The target was an acyl carrier protein from Bacteroidota, with the sequence: MKEELLYKIAEILEEDEITIEDELNGFDEWDSLTGLSIIALVDSEYNKTLSNEQIKQFVTVGDLVAFILE

The starting antibody Fv, numbered sequentially along each chain, was: VH: EVQLVESGGGLVQPGGSLRLSCAASGFTGPSPKMNWVRQAPGKGLEWVSYIKLRSGKSYYADSVKGRFTISRDNAKNSLYLQMNSLRAEDTAVYYCARNEYVLVDLIVFSIIKYWGQGTLVTVSS VL: DIVMTQSPLSLPVTPGEPASISCRSSQSLLSSTGYNRLDWYLQKPGQSPQLLIYLASNRLSGVPDRFSGSGSGTDFTLKISRVEAEDVGVYYCMQSLELPTFGQGTRLEIK

The two are predicted to dock like this:
């Protein structure tokens, strides 16, 4: 669950090393396209709706993971 | 069963070109990137290039930059290496290698885990 | 580029005896998360490389527990507690803190 989600986030961001403490804006690949990929993941696999406005409010990978798994 | 199979190696003259392929099969999990690693006869391993599978961004060792181009076709699960302006020092077995994610203390890492059998490229007059 | 230096380059060992291989990097391999981006590979005669140890000390599933990795920063060691005939081959360390680079290899032989 948490592990699987972290792997999927890592794949979308294409990073060699990701922790829940990492700031999302610190990744070169954190942009509107990767944001849309996260929204699609959350809807299809976690049955939740995540808006563009909500995704912009997250600061860390941990914030994103906590929202998805709540 | 997971498998990586390289092909396209052979004998080529200096200044020539060759295109290597690597077919991946049996992989079900995500991977950030795939690599080419080479080994000259009687020598050690030398990383050549990798490509990020999602974005297509590519990176090269200085020894091949400007002469080699890595590419992939995600629909075919295939990796390619276009080698131009070949030199004698490019003679090597070329391995295809695939990264896998691992988790340690809630940190995701990417490591090179899977290797193909290699394909021999010989650059000689 | 990060230069990886192994010693010894050739290591003859009596079966059942321990073996130790050193790897040094030209700069620290410690990432911002506190992990060393250092992996160990074995290439058996006539075979492709295979991963043994990742992040300096983590044994890959299926690798015998006689293999262990240690070290931090710039100095790393691979140990085999009791060498077996199947352990012969060339051992490589590799850093992945930047674009990958390998050590020159340590050839382990049964004497």
């Amino acid at each position: 669950m948490k592990e699987e989600l972290l792997y999927k986030i890592a794949e979308i961001l294409e990073e060699d090393e990701i922790t829940i403490e990492d700031e999302l804006n610190g990744f070169d690949e954190w942009d509107s396209l990767t944001g849309l990929s996260i929204i699609a993941l959350v809807d299809s696999e976690y049955n939740k709706t995540l808006s563009n406005e909500q995704i912009k409010q997250f600061v860390t990978v941990g914030d994103l993971v906590a929202f998805i798994l709540e | 069963e997971v498998q990586l199979v390289e092909s396209g190696g052979g004998l080529v003259q200096p200044g020539g070109s060759l295109r290597l392929s690597c077919a991946a099969s049996g992989f079900t999990g995500p991977s950030p990137k795939m690599n080419w690693v080479r080994q000259a006869p009687g020598k050690g391993l030398e990383w050549v290039s990798y490509i990020k599978l999602r974005s297509g961004k590519s990176y090269y060792a200085d020894s091949v930059k400007g002469r080699f181009t890595i590419s992939r076709d995600n629909a075919k699960n295939s990796l390619y290496l276009q080698m131009n302006s070949l030199r004698a020092e490019d003679t090597a077995v070329y391995y295809c290698a695939r990264n896998e994610y691992v988790l340690v203390d809630l940190i995701v890492f990417s490591i090179i885990k899977y290797w193909g059998q290699g394909t021999l490229v010989t650059v000689s007059s | 580029d990060i230069v990886m230096t192994q010693s010894p380059l050739s290591l003859p060992v009596t079966p059942g005896e321990p073996a130790s291989i050193s790897c040094r990097s030209s700069q620290s391999l410690l990432s911002s998360t506190g992990y060393n981006r250092l992996d160990w590979y074995l290439q058996k005669p006539g075979q492709s490389p295979q991963l043994l140890i990742y992040l300096a000390s983590n044994r890959l599933s299926g690798v015998p527990d006689r293999f262990s990795g240690s070290g931090s920063g710039t100095d790393f060691t691979l140990k085999i507690s009791r060498v077996e005939a199947e352990d012969v081959g060339v051992y490589y360390c590799m850093q992945s803190l930047e674009l990958p680079t390998f050590g020159q290899g340590t050839r382990l032989e049964i004497k």

All structures described here were computed models, and all binding outcomes were predictions drawn from them, not measurements.

The first design carried heavy-chain Leu103Ile, in CDR-H3. Of the two, the starting template and this variant, neither was predicted to be the better binder. Leucine had packed against target Glu3 and Tyr7 and made a backbone hydrogen bond to Tyr7. Isoleucine kept the packing without the bond, which suggested that the bond was dispensable. The template was retained.

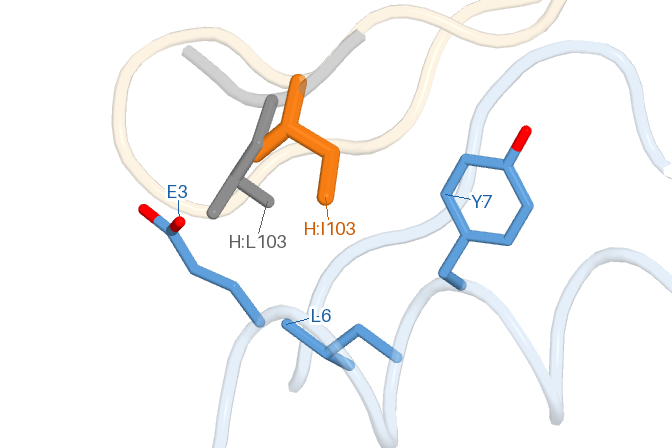
Heavy-chain Leu103Ile beside target Glu3, Leu6 and Tyr7, with the old side chain in gray, the new one in orange and target residues in blue. Throughout, dashed lines are the polar contacts of just the one model drawn; the discussion ignores those that don't recur across predictions.

When heavy-chain Ser31Gly in CDR-H1 and Arg54Ile in CDR-H2 were made together, the antibody was predicted to bind about equally well. Ser31 had only grazed target Glu11, and glycine made no lasting contact. Ile54 gave up arginine's packing on target Ile12 and its hydrogen bond to Ser37, but still held Glu14 and now lay against Glu11. The new packing may have offset the losses. Neither substitution was kept.

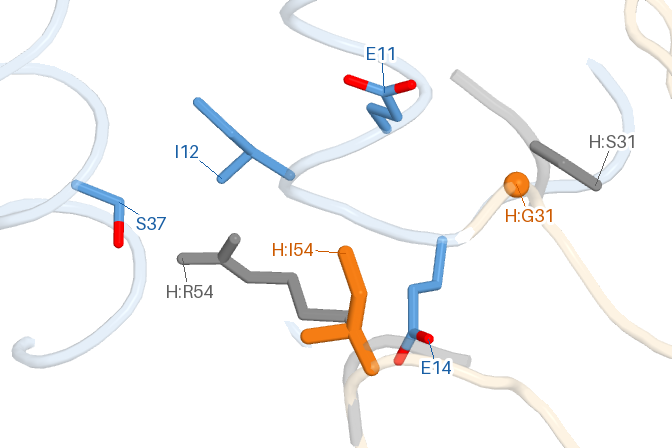
Heavy-chain Arg54Ile and Ser31Gly with target Glu11, Ile12, Glu14 and Ser37.

The heavy-chain Leu53Tyr variant, altered in CDR-H2, was expected to keep roughly the affinity of the template. A marginal contact with target Glu14 became a hydrogen bond from the backbone of residue 53. The aromatic ring itself found no steady partner, which may explain why it added nothing, and the template stood.

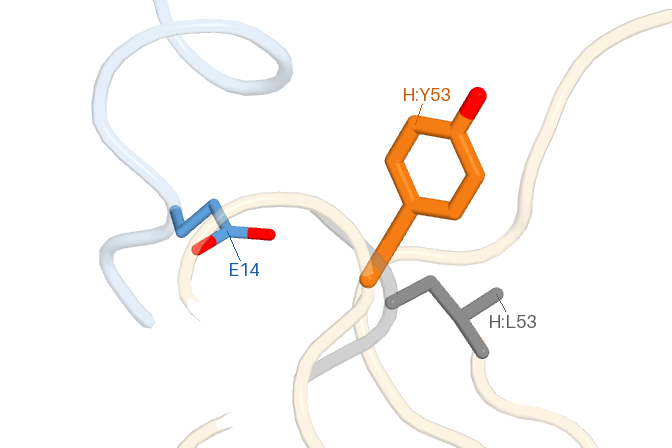
Heavy-chain Leu53Tyr beside target Glu14.

Heavy-chain Ser31Leu was paired with light-chain Arg37Met, in CDR-L1, and the predicted consequence for complex formation was a loss. Arg37 had formed a salt bridge with target Glu17 and a hydrogen bond to the backbone of Asp16, whereas uncharged methionine engaged neither. Leu31 gained packing and a backbone hydrogen bond at target Glu11, but heavy-chain Tyr101 lost its bonds to the target backbone. Removing a positive charge from beside an acidic loop was a plausible cause, although neither substitution was tested alone. Both were discarded.

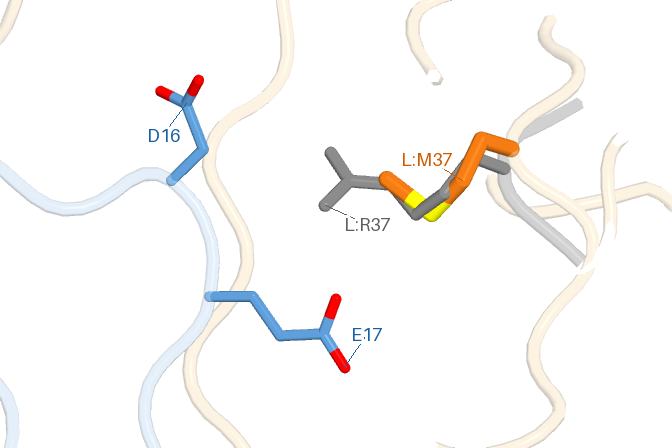
Light-chain Arg37Met with target Asp16 and Glu17.

Between the template and the heavy-chain Leu103Phe variant, the prediction favored neither. Phenylalanine preserved leucine's contacts with target Glu3 and Tyr7 and also reached Leu6. This part of the target helix seemed to accept hydrophobic side chains of several shapes without rewarding extra bulk, and leucine remained in the template.

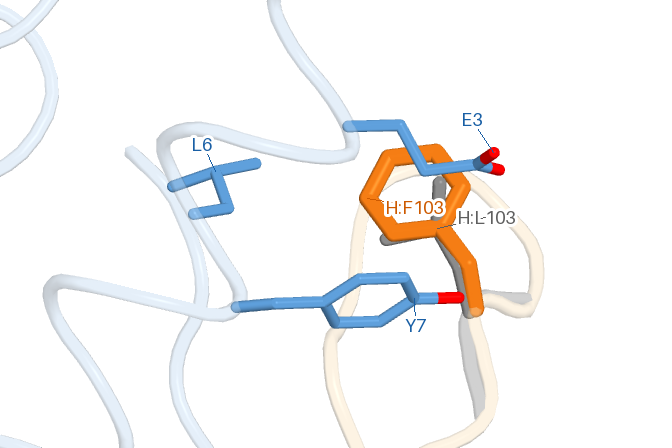
Heavy-chain Leu103Phe with target Glu3, Leu6 and Tyr7.

With heavy-chain Arg54Tyr and the CDR-H3 substitution Val108Ile in place, the antibody was predicted to bind worse. Tyr54 retained the contacts with target Ile12 and Glu14 but lacked arginine's charge and its hydrogen bond to Ser37. Ile108 kept valine's packing on target Leu6 and Tyr7 and its backbone bond to Ile18, and added Ala10. The contacts did not readily explain the decline, especially as Arg54 had been replaced before without evident cost. The pair was dropped.

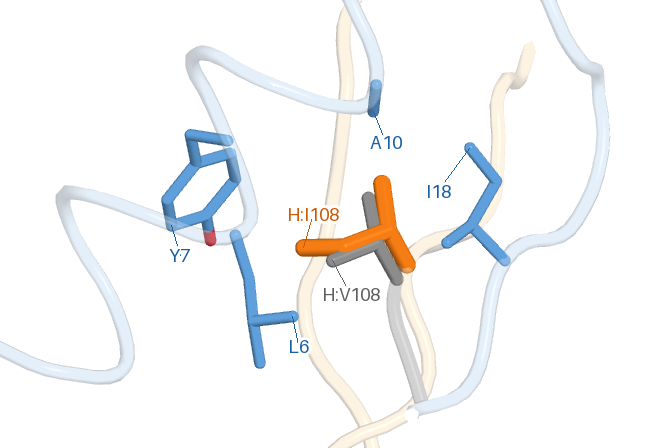
Heavy-chain Val108Ile with target Leu6, Tyr7, Ala10 and Ile18.

The variant bearing heavy-chain Lys57Pro, in CDR-H2, and Val108Asp was expected to lose a great deal of affinity and was set aside. It could not be placed reliably on the target, so only the old contacts offered clues. Proline removed the lysine that had paired with target Glu29 and may have distorted its loop. Aspartate put a negative charge where valine had met Leu6 and Tyr7, on an already acidic target. Either substitution could have been responsible.

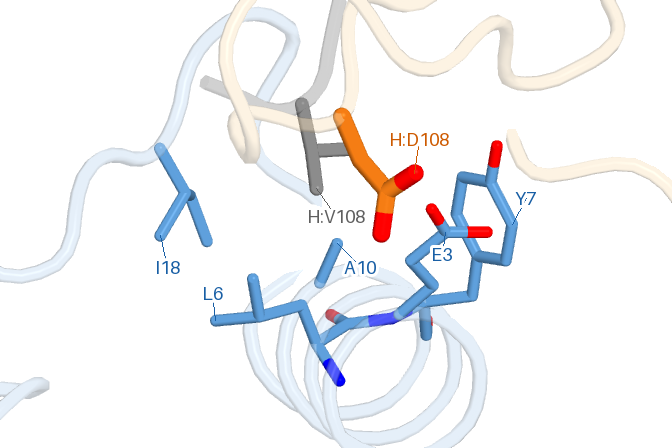
Heavy-chain Val108Asp, laid onto the template's pose, with target Glu3, Leu6, Tyr7, Ala10 and Ile18.

Heavy-chain Leu57 was introduced alone, as Lys57Leu, and made no appreciable difference to predicted complex formation. The salt bridge to target Glu29 disappeared, and leucine found no contact in its place, although heavy-chain Leu53 gained a backbone hydrogen bond to target Glu14. Salt bridges open to water often contribute little, and the loss of this one seemed unlikely to account for the preceding result. The template was unchanged.

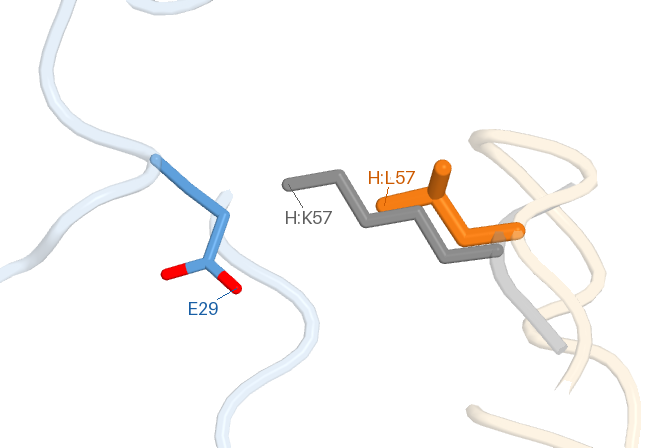
Heavy-chain Lys57Leu beside target Glu29.

Of the template and the heavy-chain Tyr101Trp variant, neither emerged as the better binder in the models. In CDR-H3, tyrosine had rested on target Tyr7, Ala10 and Glu11 while hydrogen bonding to the backbone of Ala10 and Glu11. Tryptophan lost those bonds but covered the same residues and extended to Glu15. A broad aromatic face apparently sufficed, though with nothing gained, tyrosine stayed.

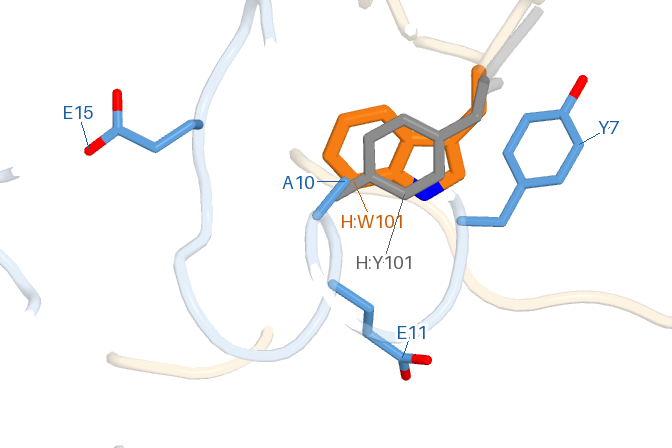
Heavy-chain Tyr101Trp with target Tyr7, Ala10, Glu11 and Glu15.

When heavy-chain Val108Pro was made, the antibody was predicted to bind far worse, and no dependable arrangement of the complex emerged. Valine had combined packing on target Leu6 and Tyr7 with a main-chain hydrogen bond to the backbone of Ile18. Proline has no amide hydrogen and restricts the backbone's conformation, so it probably disrupted that pairing or the loop shape supporting it. Valine was retained.

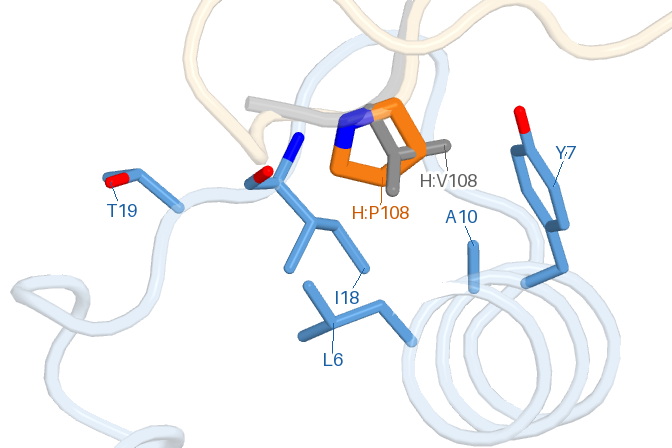
Heavy-chain Val108Pro, laid onto the template's pose, with target Leu6, Tyr7, Ala10, Ile18 and Thr19.

The heavy-chain Pro30Tyr variant, altered in CDR-H1, was predicted to gain affinity. Proline had touched only target Glu11, whereas tyrosine lay along Tyr7, Lys8 and Glu11 and formed a hydrogen bond with Glu4. These residues occupy successive turns of a helix, and a long ring with a polar tip appeared well suited to spanning them. This design became the template.

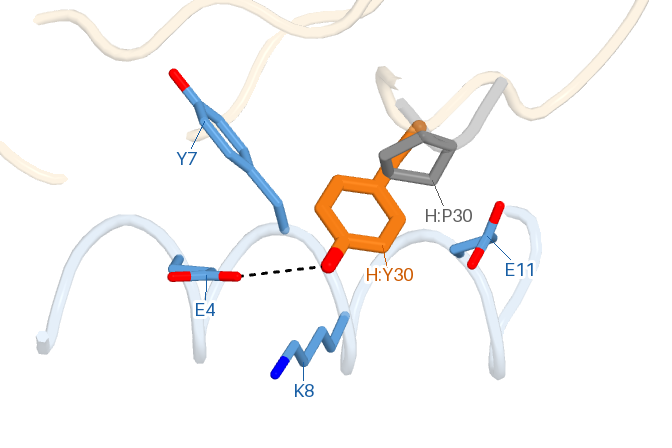
Heavy-chain Pro30Tyr with target Glu4, Tyr7, Lys8 and Glu11.

For heavy-chain Tyr101Ile with Leu103Ile, the computed consequence was a loss of binding. Ile101 still packed on target Tyr7 and Ala10, but lost Glu11 and the hydrogen bonds that tyrosine made, in this template, to the backbone of Ala10 and Glu15. Ile103 again kept its packing without the bond to Tyr7. New contacts elsewhere, including heavy-chain Leu106 against target Lys2 and Leu6, did not compensate. Since Leu103Ile alone had been neutral earlier, the missing ring at position 101 was the likelier cause. The design was not adopted.

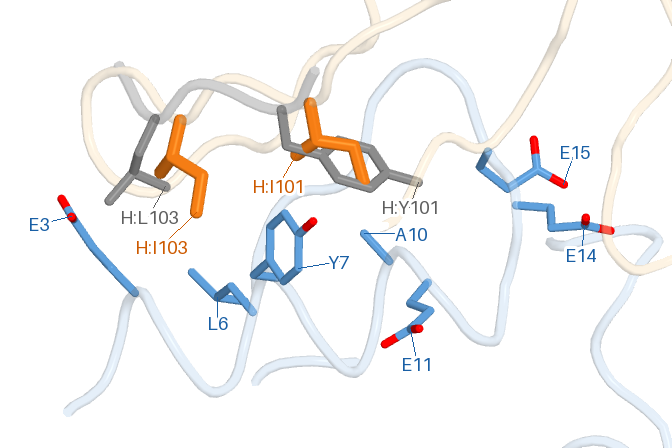
Heavy-chain Tyr101Ile and Leu103Ile with target Glu3, Tyr7, Ala10, Glu11 and Glu15.

Of the template and a variant carrying heavy-chain Pro32Asn and Leu103Ile, the better predicted binder was the variant. In CDR-H1, Pro32 had scarcely reached target Glu14. Asparagine packed against that residue and formed hydrogen bonds with its backbone and with Asp16, while neighboring heavy-chain Ser31 gained a backbone bond to target Glu11. Ile103 behaved as before, and heavy-chain Val108 lost its packing on target Tyr7. The earlier neutrality of Leu103Ile pointed to the polar amide of Asn32 as the probable source of the gain, though Pro32Asn was not tested alone. Both substitutions entered the template.

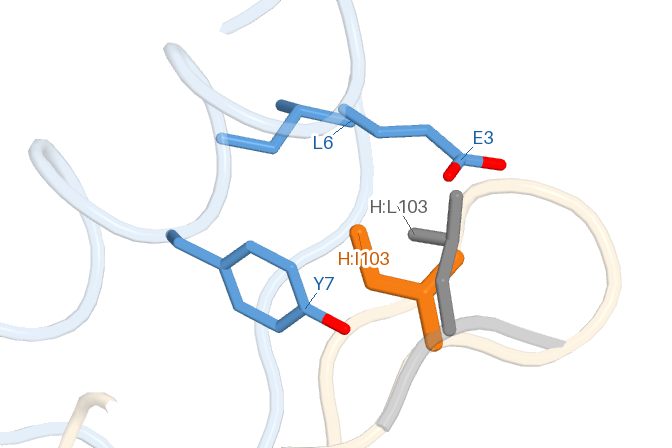
Heavy-chain Leu103Ile with target Glu3, Leu6 and Tyr7.

Once heavy-chain Ile107Gln and Val108Ala were made in CDR-H3, the antibody was expected to bind worse. Glutamine packed on target Thr19 as isoleucine had. Alanine preserved the backbone bond to target Ile18 but lost the packing on Leu6 and Ala10 that valine provided in this template. This suggested that position 108 needed nonpolar bulk as well as its backbone bond, although a cost from Gln107 could not be excluded. Neither was carried forward.

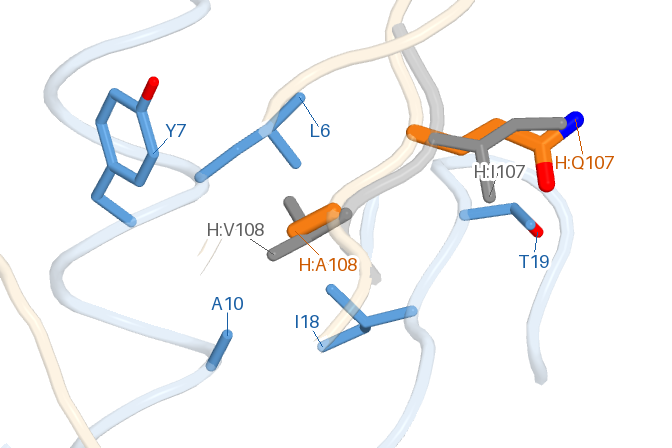
Heavy-chain Val108Ala and Ile107Gln with target Leu6, Tyr7, Ala10, Ile18 and Thr19.

The variant with heavy-chain Ser55Gly, in CDR-H2, and Tyr101Arg was predicted to lose much of its affinity, and it yielded no trustworthy model of the complex. Ser55 had bonded to target Glu14 through both backbone and side chain, and Tyr101 had covered target Tyr7, Ala10 and Glu11. A hydroxyl and an aromatic ring were thus removed together, and their shares in the loss could not be separated. The template stood.

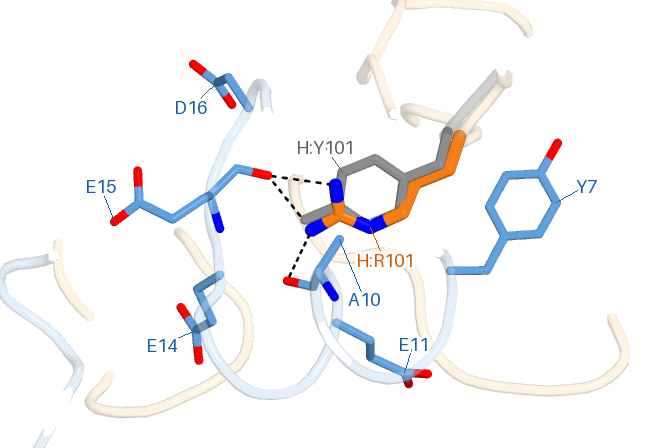
Heavy-chain Tyr101Arg with target Tyr7, Ala10, Glu11, Glu14, Glu15 and Asp16.

Heavy-chain Ser31Ala had essentially no consequence for predicted complex formation. Residue 31 bonded to target Glu11 through its backbone, which alanine could also do, so the serine hydroxyl seemed unnecessary. A hydrogen bond from light-chain Thr33 to target Glu17 was lost without evident penalty. Serine was kept.

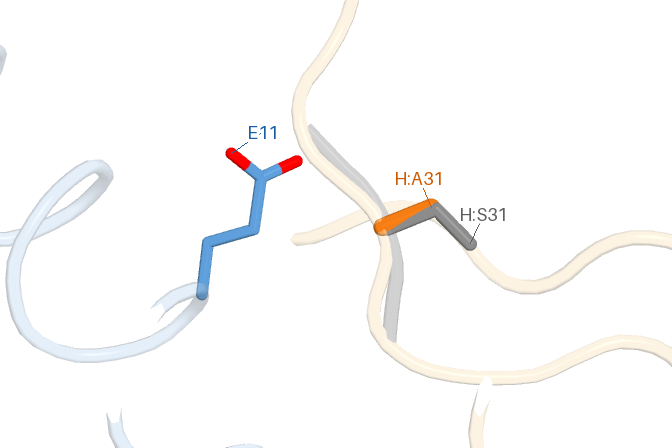
Heavy-chain Ser31Ala beside target Glu11.

Between the template and a design with heavy-chain Tyr101Lys and Leu106His, both in CDR-H3, the better predicted binder was by far the template. Lys101 retained packing on target Tyr7 and Ala10 and the bond to the Glu15 backbone, but lost Glu11 and the bond to Ala10. Heavy-chain Tyr30 and Ser31 also let go of target Glu11. Position 106 only brushed the target with either side chain. Tyr101 may have helped seat CDR-H1 on the helix, but a role for His106 was not ruled out. Both substitutions were rejected.

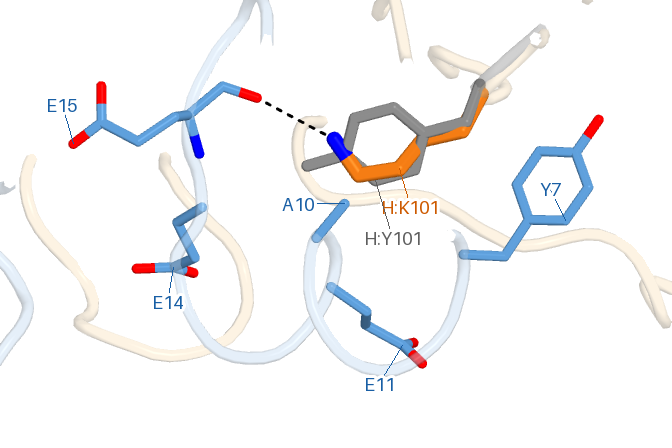
Heavy-chain Tyr101Lys with target Tyr7, Ala10, Glu11, Glu14 and Glu15.

When heavy-chain Tyr30Ser and Ser31Ala were combined, the antibody was predicted to bind worse. Tyrosine had bonded to target Glu4 and packed along Glu4, Tyr7, Lys8 and Glu11, whereas serine merely skimmed Tyr7 and Glu11. Residue 31 also lost its backbone bond to Glu11. Because Ser31Ala alone had been neutral on this same template, the loss was best attributed to removing the ring at position 30. The template was retained.

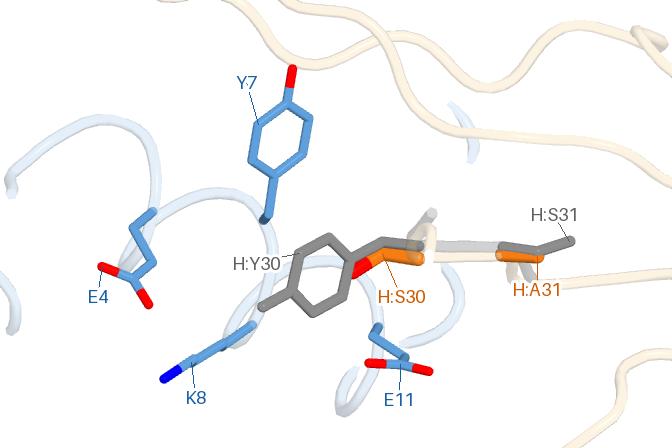
Heavy-chain Tyr30Ser and Ser31Ala with target Glu4, Tyr7, Lys8 and Glu11.

The best design overall carried heavy-chain Pro30Tyr, Pro32Asn and Leu103Ile. It was predicted to bind far better than the starting antibody, and its interface was modeled with confidence. Its sequence was: VH: EVQLVESGGGLVQPGGSLRLSCAASGFTGYSNKMNWVRQAPGKGLEWVSYIKLRSGKSYYADSVKGRFTISRDNAKNSLYLQMNSLRAEDTAVYYCARNEYVIVDLIVFSIIKYWGQGTLVTVSS VL: DIVMTQSPLSLPVTPGEPASISCRSSQSLLSSTGYNRLDWYLQKPGQSPQLLIYLASNRLSGVPDRFSGSGSGTDFTLKISRVEAEDVGVYYCMQSLELPTFGQGTRLEIK

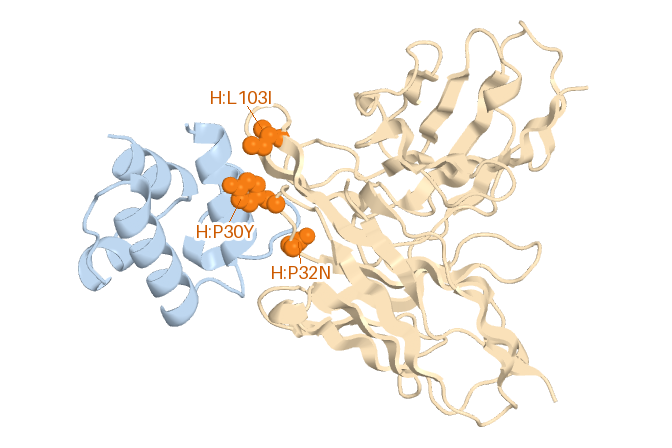
The whole final complex, with the target in pale blue, the antibody in pale orange and the side chains that differ from the start as orange spheres.

The predictions favored a binder that met the target helix around Tyr7 and Glu11 with aromatic and nonpolar side chains. On the heavy chain, this meant tyrosine at position 30, tyrosine or tryptophan at 101, and valine at 108 with its backbone paired to target Ile18. Position 103 accepted leucine, isoleucine or phenylalanine. The acidic target loop from Glu14 to Glu17 was best met by polar and positive groups: heavy-chain Asn32 and Ser55 and light-chain Arg37, although each was varied only alongside another substitution. Heavy-chain Lys33 and Ser110 also held target Asp16 but were never varied. Heavy-chain positions 31, 53, 54 and 57 each tolerated some change.

The predictions argued most directly against proline at heavy-chain position 108 and against shrinking Tyr30 to serine. With the caution due to paired substitutions, they also disfavored aspartate, alanine or possibly isoleucine at 108, nonaromatic residues at 101, and the removal of light-chain Arg37. Although the target was acidic, designs that traded the ring at 101 for a positive charge were predicted to bind far worse. The modeled gains came in designs that gave lightly engaged CDR-H1 positions new packing and hydrogen bonds while preserving Tyr101 and Val108.